The surface covered by this nanobody lies toward the C-terminal end of a bacterial tetratricopeptide repeat protein sequence. It consists of a helix with small alanines set between charged side chains, the loop leading into it, and a largely hydrophobic tail.

Target sequence: MIHADLLAALDAALAGDWDRAHAITQKDERDPLACWIHAVLHKIEGDVCNSRYWYARAGHDYDEYPDAREELAAIRARLAPTLPGMPD

Starting nanobody: QVQLVESGGGMVQPGGSLRLSCAASGFTSSNGAMSWVRRAPGKGPEWVSTISSNGRTTDYADSVKGRFTISRDNAKNTLYLQMNSLKPEDTALYYCAKIGVISGGLEYYWGQGTQVTVSS

Co-folded model of the target and the binder:
Amino acid sequence: MIHADLLAALDAALAGDWDRAHAITQKDERDPLACWIHAVLHKIEGDVCNSRYWYARAGHDYDEYPDAREELAAIRARLAPTLPGMPD
Amino acid sequence: QVQLVESGGGMVQPGGSLRLSCAASGFTSSNGAMSWVRRAPGKGPEWVSTISSNGRTTDYADSVKGRFTISRDNAKNTLYLQMNSLKPEDTALYYCAKIGVISGGLEYYWGQGTQVTVSS
């Protein structure tokens, strides 16, 4: 899955558009970053079993971050260091 | 008024070490992951490392794994990057970033950067 798709999923999730974010992550069930975002989406909705399944596929732990939105932000920073406001 | 100020950069020979600091002030809480991002001469930004708000989870770019260690002291509102076994390719301007979650998206806070130069 390309970075643009992953960023679109992250931005949708952060905006509260769960369905759009989930639809994007479902397109690639093997990309570790897509799996990681997918895992966080199920944690946000309270589906613990499904969330842990996707965390295992992503190689991350359910409890790595204390907050799901912080976790989404951390994933996004890893993908898009060319972010708004970065000094030249 | 929120502010991030990096320090600890300088010149060092290959194989040397440096410790970067980032002092955070003006934030209403210590919530938020923090990251180091670097920009080498003539290149785009490269993510280096991230640490979770509680300090328990760290992540590193493959290029620095095993050589760099990120940490934070939430009592002092300070982020650190210990850089060991430095190589010429680590030469860059190193930025501290804090990622705040706001309604409808993310808000990024950046320091001014601190220069690291690794050369013989």

All structures and outcomes here were predicted by computation, and none was measured in an experiment. Numbering runs sequentially along each chain, without an antibody scheme. Each round mutated the template, meaning the best nanobody up to that point.

Round 1 made G105P in CDR3, where the glycine only grazed the target's Leu14 and Arg69. Predicted binding stayed about where it was, and the starting design remained the template. The proline found no stable contact, although the binder's Gly104 gained a backbone hydrogen bond to target Arg69. The loop apparently tolerated a more rigid residue without profiting from it.

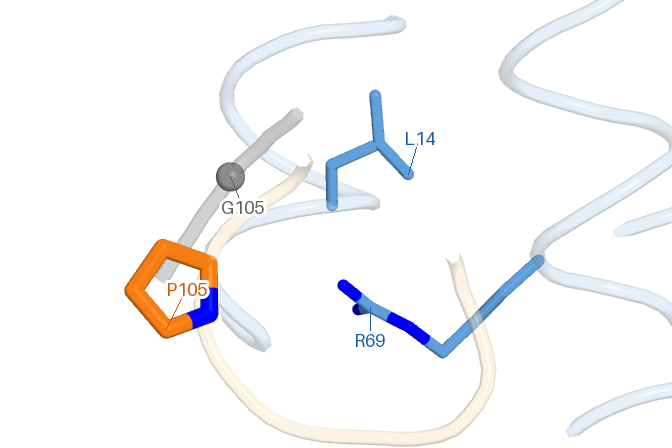
G105P is shown near target Leu14 and Arg69, with the old residue in gray, the new one in orange and the target's residues in blue. These views use one predicted model apiece and draw its polar contacts as dashes; the text follows the consensus of the predictions, so the two can differ.

Round 2 tested D59L, replacing a CDR2 aspartate that formed a salt bridge with target Arg78. The mutation hurt predicted binding badly and was dropped. Leucine made only glancing contact with the target's Trp36, His60, Tyr65 and Ala74. The likely problem was that a charge pair had been given up with almost no hydrophobic packing in return.

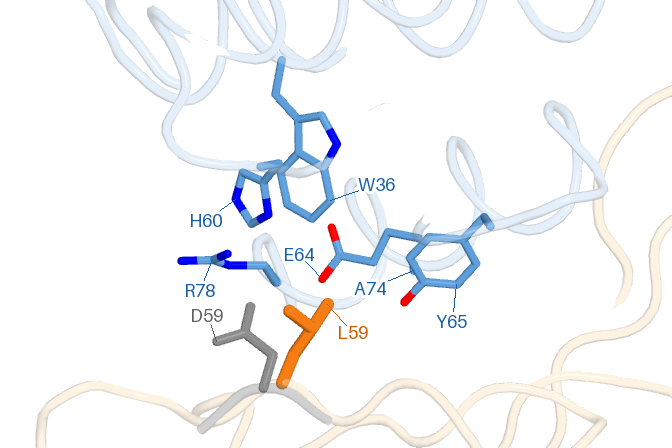
D59L is shown with target Trp36, His60, Tyr65, Ala74 and Arg78.

Round 3 combined T50M/I99M. Thr50 in CDR2 had barely reached target Tyr65 and Ala74, while Ile99 in CDR3 rested on target Ala73. The pair was predicted to be a poorer binder than the template and was not kept. Met50 now packed against Ala74, and Met99 still met Ala73. Long, flexible side chains may have fitted poorly so close to the helix, but the loss could not be assigned to either mutation.

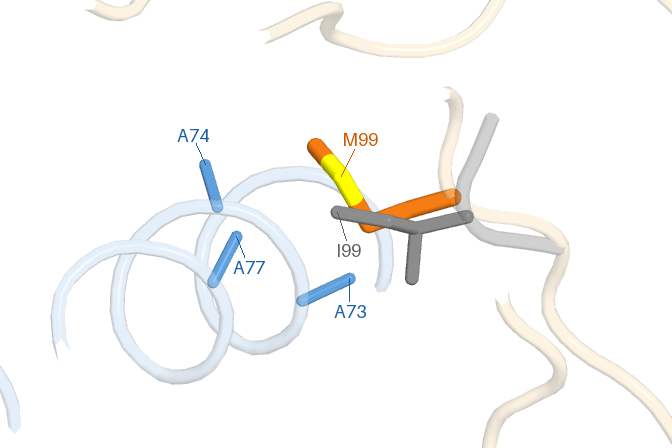
I99M is shown beside target Ala73, Ala74 and Ala77.

Round 4 made T57I in CDR2. The threonine lay against target Glu64 and Tyr65 and hydrogen-bonded to the Glu64 backbone. Computed binding strength came out lower than for the template, which was retained. Isoleucine touched both residues but lacked the hydrogen bond, and the binder's Ala33, Ser52 and Asn54 lost their packing on target Glu70, Tyr65 and Pro66, respectively. The hydroxyl probably helped seat this side of the nanobody in that template.

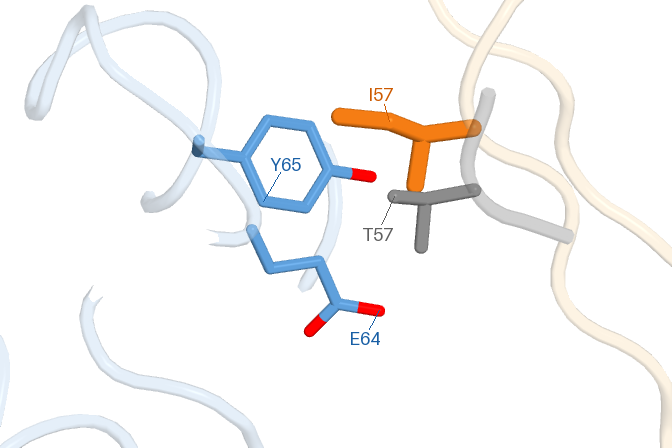
T57I is shown next to target Glu64 and Tyr65.

Round 5 introduced Y108W at a CDR3 tyrosine that leaned on Leu83 and Pro84 in the target's tail. With Y108W, the modelled hold on the target tightened, and this variant became the template. Tryptophan kept the tail contacts and also reached Arg76 and Ala77 on the target helix, while the binder's Val37 picked up target Leu83. The larger ring plausibly filled space between helix and tail.

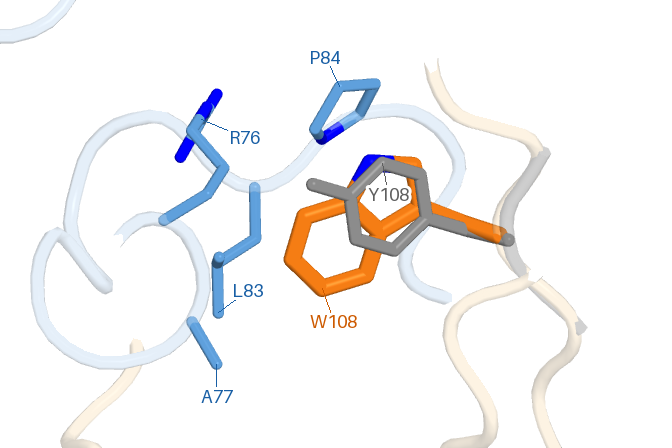
Y108W is shown among target Arg76, Ala77, Leu83 and Pro84.

Round 6 tried A33Y in CDR1, where the alanine sat against target Glu70. Predicted binding went down sharply, so the mutation was discarded. The tyrosine touched target Tyr65 as well as Glu70, but the binder's Ser53 lost its backbone hydrogen bond to Glu70, and its Leu106 came off target Arg76. A ring this large probably crowded the site and disturbed the fit elsewhere.

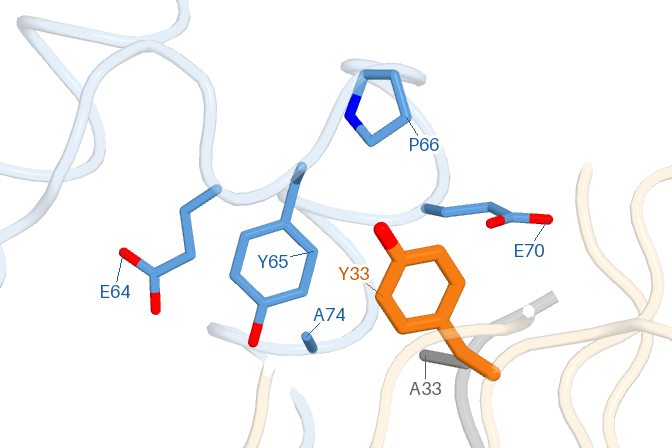
A33Y is shown with target Glu64, Tyr65, Pro66, Glu70 and Ala74.

Round 7 repeated D59L on the template carrying Trp108, again removing the aspartate paired with target Arg78. In the prediction it did severe harm to binding, and the template stood. This time the leucine could not be placed reliably, so its contacts offered no explanation. The result did agree with the earlier suggestion that this position needed a polar side chain.

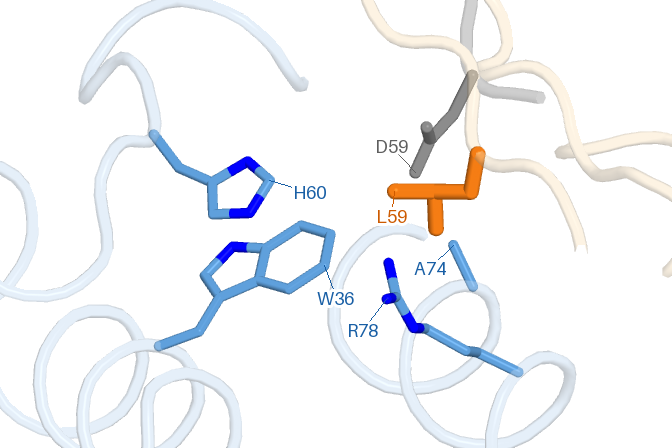
D59L is shown near target Trp36, His60, Ala74 and Arg78.

Round 8 made S52Y at a CDR2 serine whose only packing partner was target Tyr65. The variant was expected to be a better binder than the template and replaced it, carrying Y108W along. Tyr52 spread across the target's Tyr65, Pro66, Glu70, Glu71 and Ala74, and the binder's Ala33 gained a backbone hydrogen bond to Glu70. The ring seemed to fill the corner where the target's loop meets its helix, a space that serine was too small to occupy.

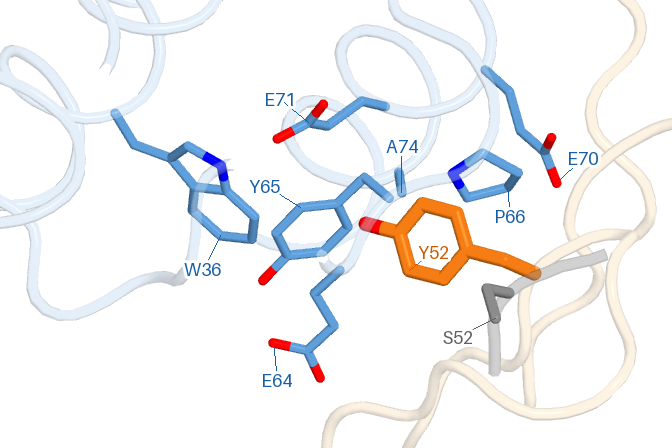
S52Y is shown with target Tyr65, Pro66, Glu70, Glu71 and Ala74.

Round 9 tested T50I, changing a CDR2 threonine that just brushed target Ala74. Modelled binding strength was far lower than for the template, and the mutation was left behind. Isoleucine packed against Ala74, so the contacts alone did not explain the drop. Methionine had gained the same contact in round 3 in another losing design, which suggested that this spot suited a small polar residue better than a larger hydrophobic one.

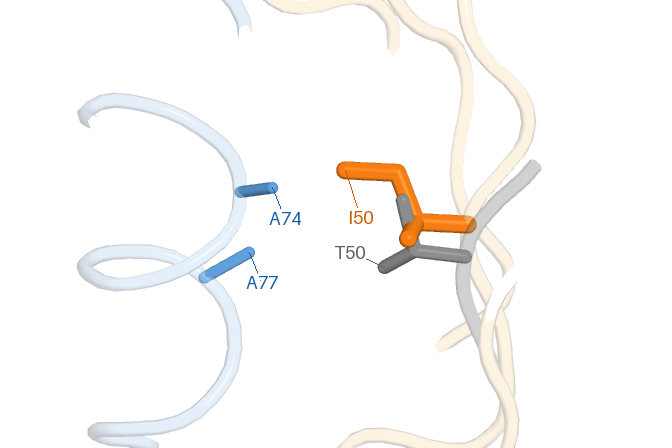
T50I is shown beside target Ala74 and Ala77.

Round 10 made Y52P, replacing the ring that covered target Tyr65, Pro66, Glu70, Glu71 and Ala74. The predicted hold loosened greatly, and Tyr52 stayed. Proline retained only Tyr65. The binder's Thr57 lost its hydrogen bond to the target's Glu64 backbone and its contact with Tyr65, and binder Val37 left target Leu83, although binder Leu106 gained target Arg69. Emptying the corner was the likely cause, perhaps compounded by proline's constraint on the CDR2 backbone.

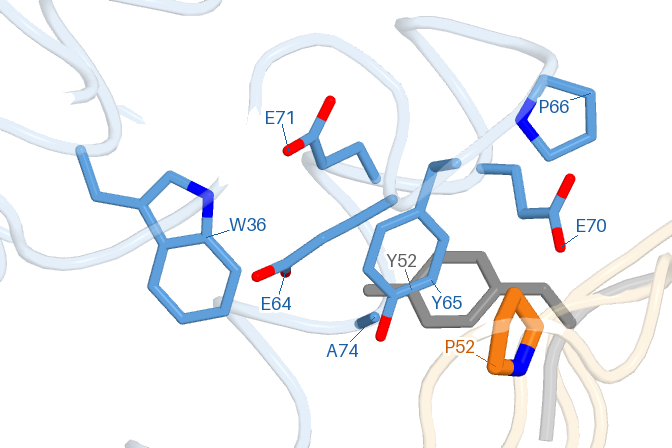
Y52P is shown with target Glu64, Tyr65, Pro66, Glu70, Glu71 and Ala74.

Round 11 combined A33V/W108Y. The binder's Ala33 touched target Glu70 and made a backbone hydrogen bond to it, while its Trp108 spanned target Arg76, Ala77, Leu83 and Pro84. Predicted binding went up, and both mutations joined Tyr52 in the new template.

Val33 lacked that hydrogen bond but packed against target Glu70, Ala73 and Ala74. The restored Tyr108 gave up Ala77, kept the other contacts and hydrogen-bonded to Arg76. Elsewhere the binder's Pro45 and Ile99 reached target Ala80 and Ala77, respectively, its Asp59 hydrogen-bonded to target Tyr65, and its Val37 lost target Leu83. Valine may have been just large enough to reach the helix alanines without tyrosine's crowding, but neither mutation was tested alone on this template, so the gain belonged to the pair.

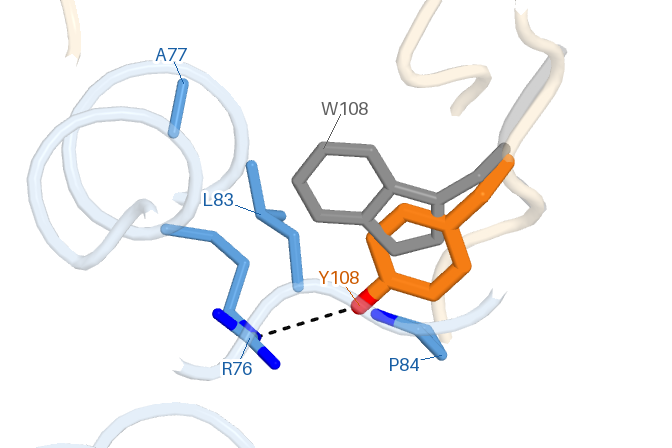
W108Y is shown among target Arg76, Ala77, Leu83 and Pro84.

Round 12 made G105N at the CDR3 glycine that skimmed target Leu14 and Arg69. The change hurt computed binding and was not carried forward. Asparagine only grazed Arg69, and the binder's Val101 lost target Glu70, even as its Asp59 regained the salt bridge to target Arg78. Since proline had been tolerated earlier, a strict need for glycine seemed unlikely, and asparagine may instead have shifted the loop unfavorably.

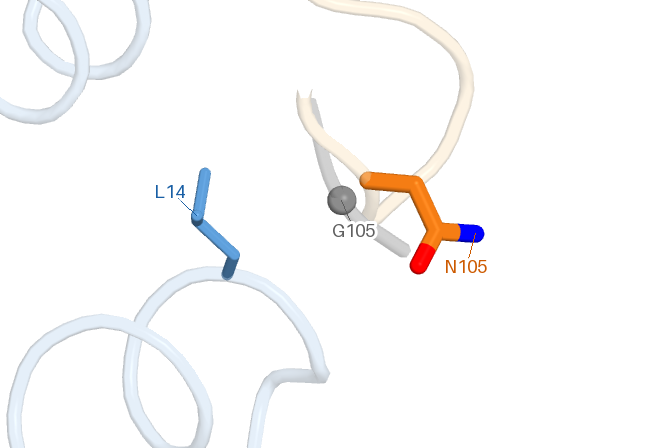
G105N is shown near target Leu14.

Round 13 paired G32H/Y52W. Gly32 in CDR1 scarcely met target Glu70, and Tyr52 in CDR2 occupied the corner formed by target Tyr65, Pro66, Glu70, Glu71 and Ala74. The variant was predicted to be on par with the template, which stayed. Trp52 covered the same residues, and His32 remained peripheral. The binder's Asn31 gained hydrogen bonds to target Asp67 and Glu70, its Asp59 switched from target Tyr65 to Arg78, and its Ile99 lost target Ala73. Either aromatic appeared able to fill the corner, though the two mutations could have offset each other.

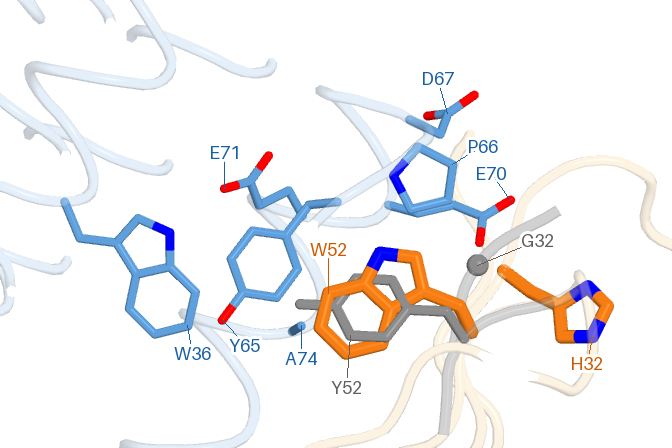
G32H/Y52W is shown with target Tyr65, Pro66, Asp67, Glu70, Glu71 and Ala74.

Round 14 tried G104D in CDR3, where glycine made faint contact with target Leu14, Ala15 and Arg69. Expected binding strength was about level with the template, so glycine was kept. The aspartate made the same faint contacts and formed no salt bridge with Arg69. The binder's Ser103 gained a backbone hydrogen bond to that arginine, while its Asp59 lost the bond to target Tyr65. The added charge probably sat too far out to matter.

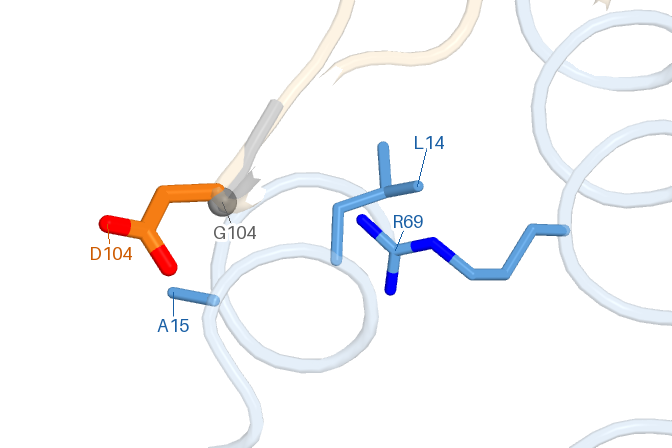
G104D is shown beside target Leu14, Ala15 and Arg69.

Round 15 combined N54M/V101R. Asn54 in CDR2 lightly touched target Pro66, and Val101 in CDR3 packed against target Arg69 and Glu70. The modelled hold became much looser, and both mutations were dropped. Met54 had no lasting contact, while Arg101 formed a salt bridge with target Asp67 but also lay close to the positive Arg69.

The binder's Val33 lost target Glu70 and Ala73, and its Pro45 lost target Ala80. A salt bridge from binder Asp59 to target Arg78 and a hydrogen bond from binder Tyr108 to the target's Ala73 backbone did not compensate. Repulsion and bulk at position 101 were plausible causes, although N54M could have contributed.

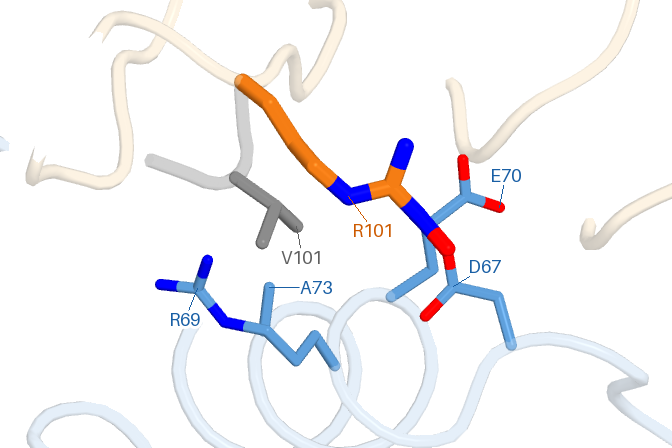
V101R is shown with target Asp67, Arg69, Glu70 and Ala73.

Round 16 made G104Y at the glycine lying just within reach of target Leu14, Ala15 and Arg69. Predicted binding stayed put, as did the template. Tyrosine packed on Ala15. The binder's Ser53 and Asn54 gained contacts with target Tyr65, its Asp59 traded Tyr65 for target Arg78, and its Val101 lost target Glu70. The extra packing at the rim seemed to bring no net benefit.

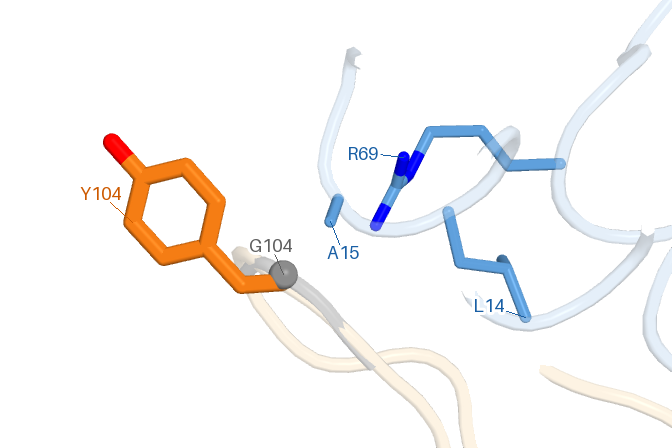
G104Y is shown next to target Leu14, Ala15 and Arg69.

Round 17 tested G104V at the same glycine, with its marginal contacts to target Leu14, Ala15 and Arg69. It neither helped nor hurt computed binding appreciably and was not adopted. Valine only brushed those residues, and the surrounding contacts shifted as they had with tyrosine. With acidic, aromatic and branched side chains all tolerated, this position probably contributed little.

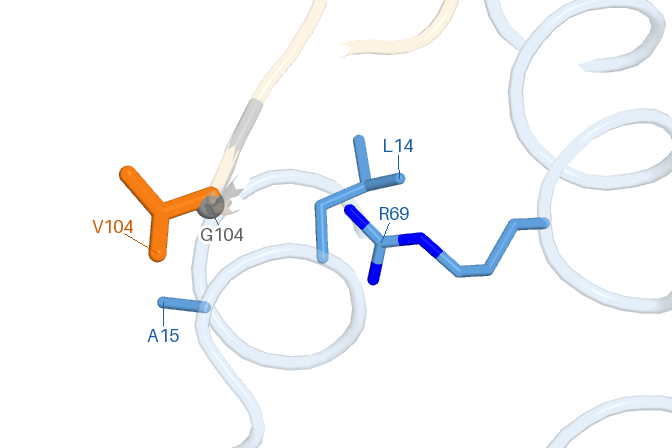
G104V is shown near target Leu14, Ala15 and Arg69.

The best design overall was the template from round 11, which differed from the start by A33V/S52Y, position 108 having returned to tyrosine. It was predicted to bind far better than the starting nanobody, and its interface was modelled with confidence.

Final nanobody: QVQLVESGGGMVQPGGSLRLSCAASGFTSSNGVMSWVRRAPGKGPEWVSTIYSNGRTTDYADSVKGRFTISRDNAKNTLYLQMNSLKPEDTALYYCAKIGVISGGLEYYWGQGTQVTVSS

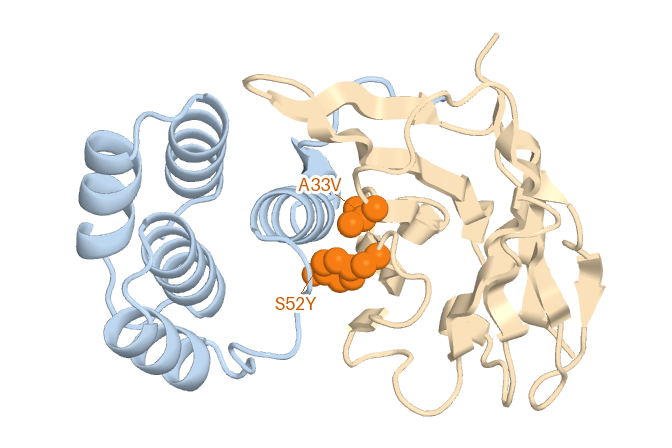
The whole final complex is shown with the target in pale blue, the binder in pale orange and the side chains that differ from the start as orange spheres.

For this target, the predictions favored an aromatic residue at binder position 52, filling the corner between the target's loop and helix. They favored compact hydrophobic residues, the binder's Val33 and Ile99, over the helix alanines, with its Val101 and Leu106 alongside. Binder position 108 suited an aromatic spanning helix and tail: tryptophan won on the starting design, and tyrosine won when paired with Val33 in the presence of Tyr52. The framework's Val37, Arg39, Pro45, Tyr95 and Trp110 held the target's tail, and its Trp47 lay on the helix, though none of these was mutated.

The predictions also favored keeping the rest of CDR2 polar, with Thr50 and Thr57 in place, Ser53 bonded to target Glu70, and Asp59 within reach of target Arg78 or Tyr65. In the binder they disfavored a large ring at 33, proline at 52, hydrophobic replacements at 50, 57 or 59, asparagine at 105, and possibly a positive charge at 101 beside target Arg69. Side chains added at binder position 104 brought no predicted gain.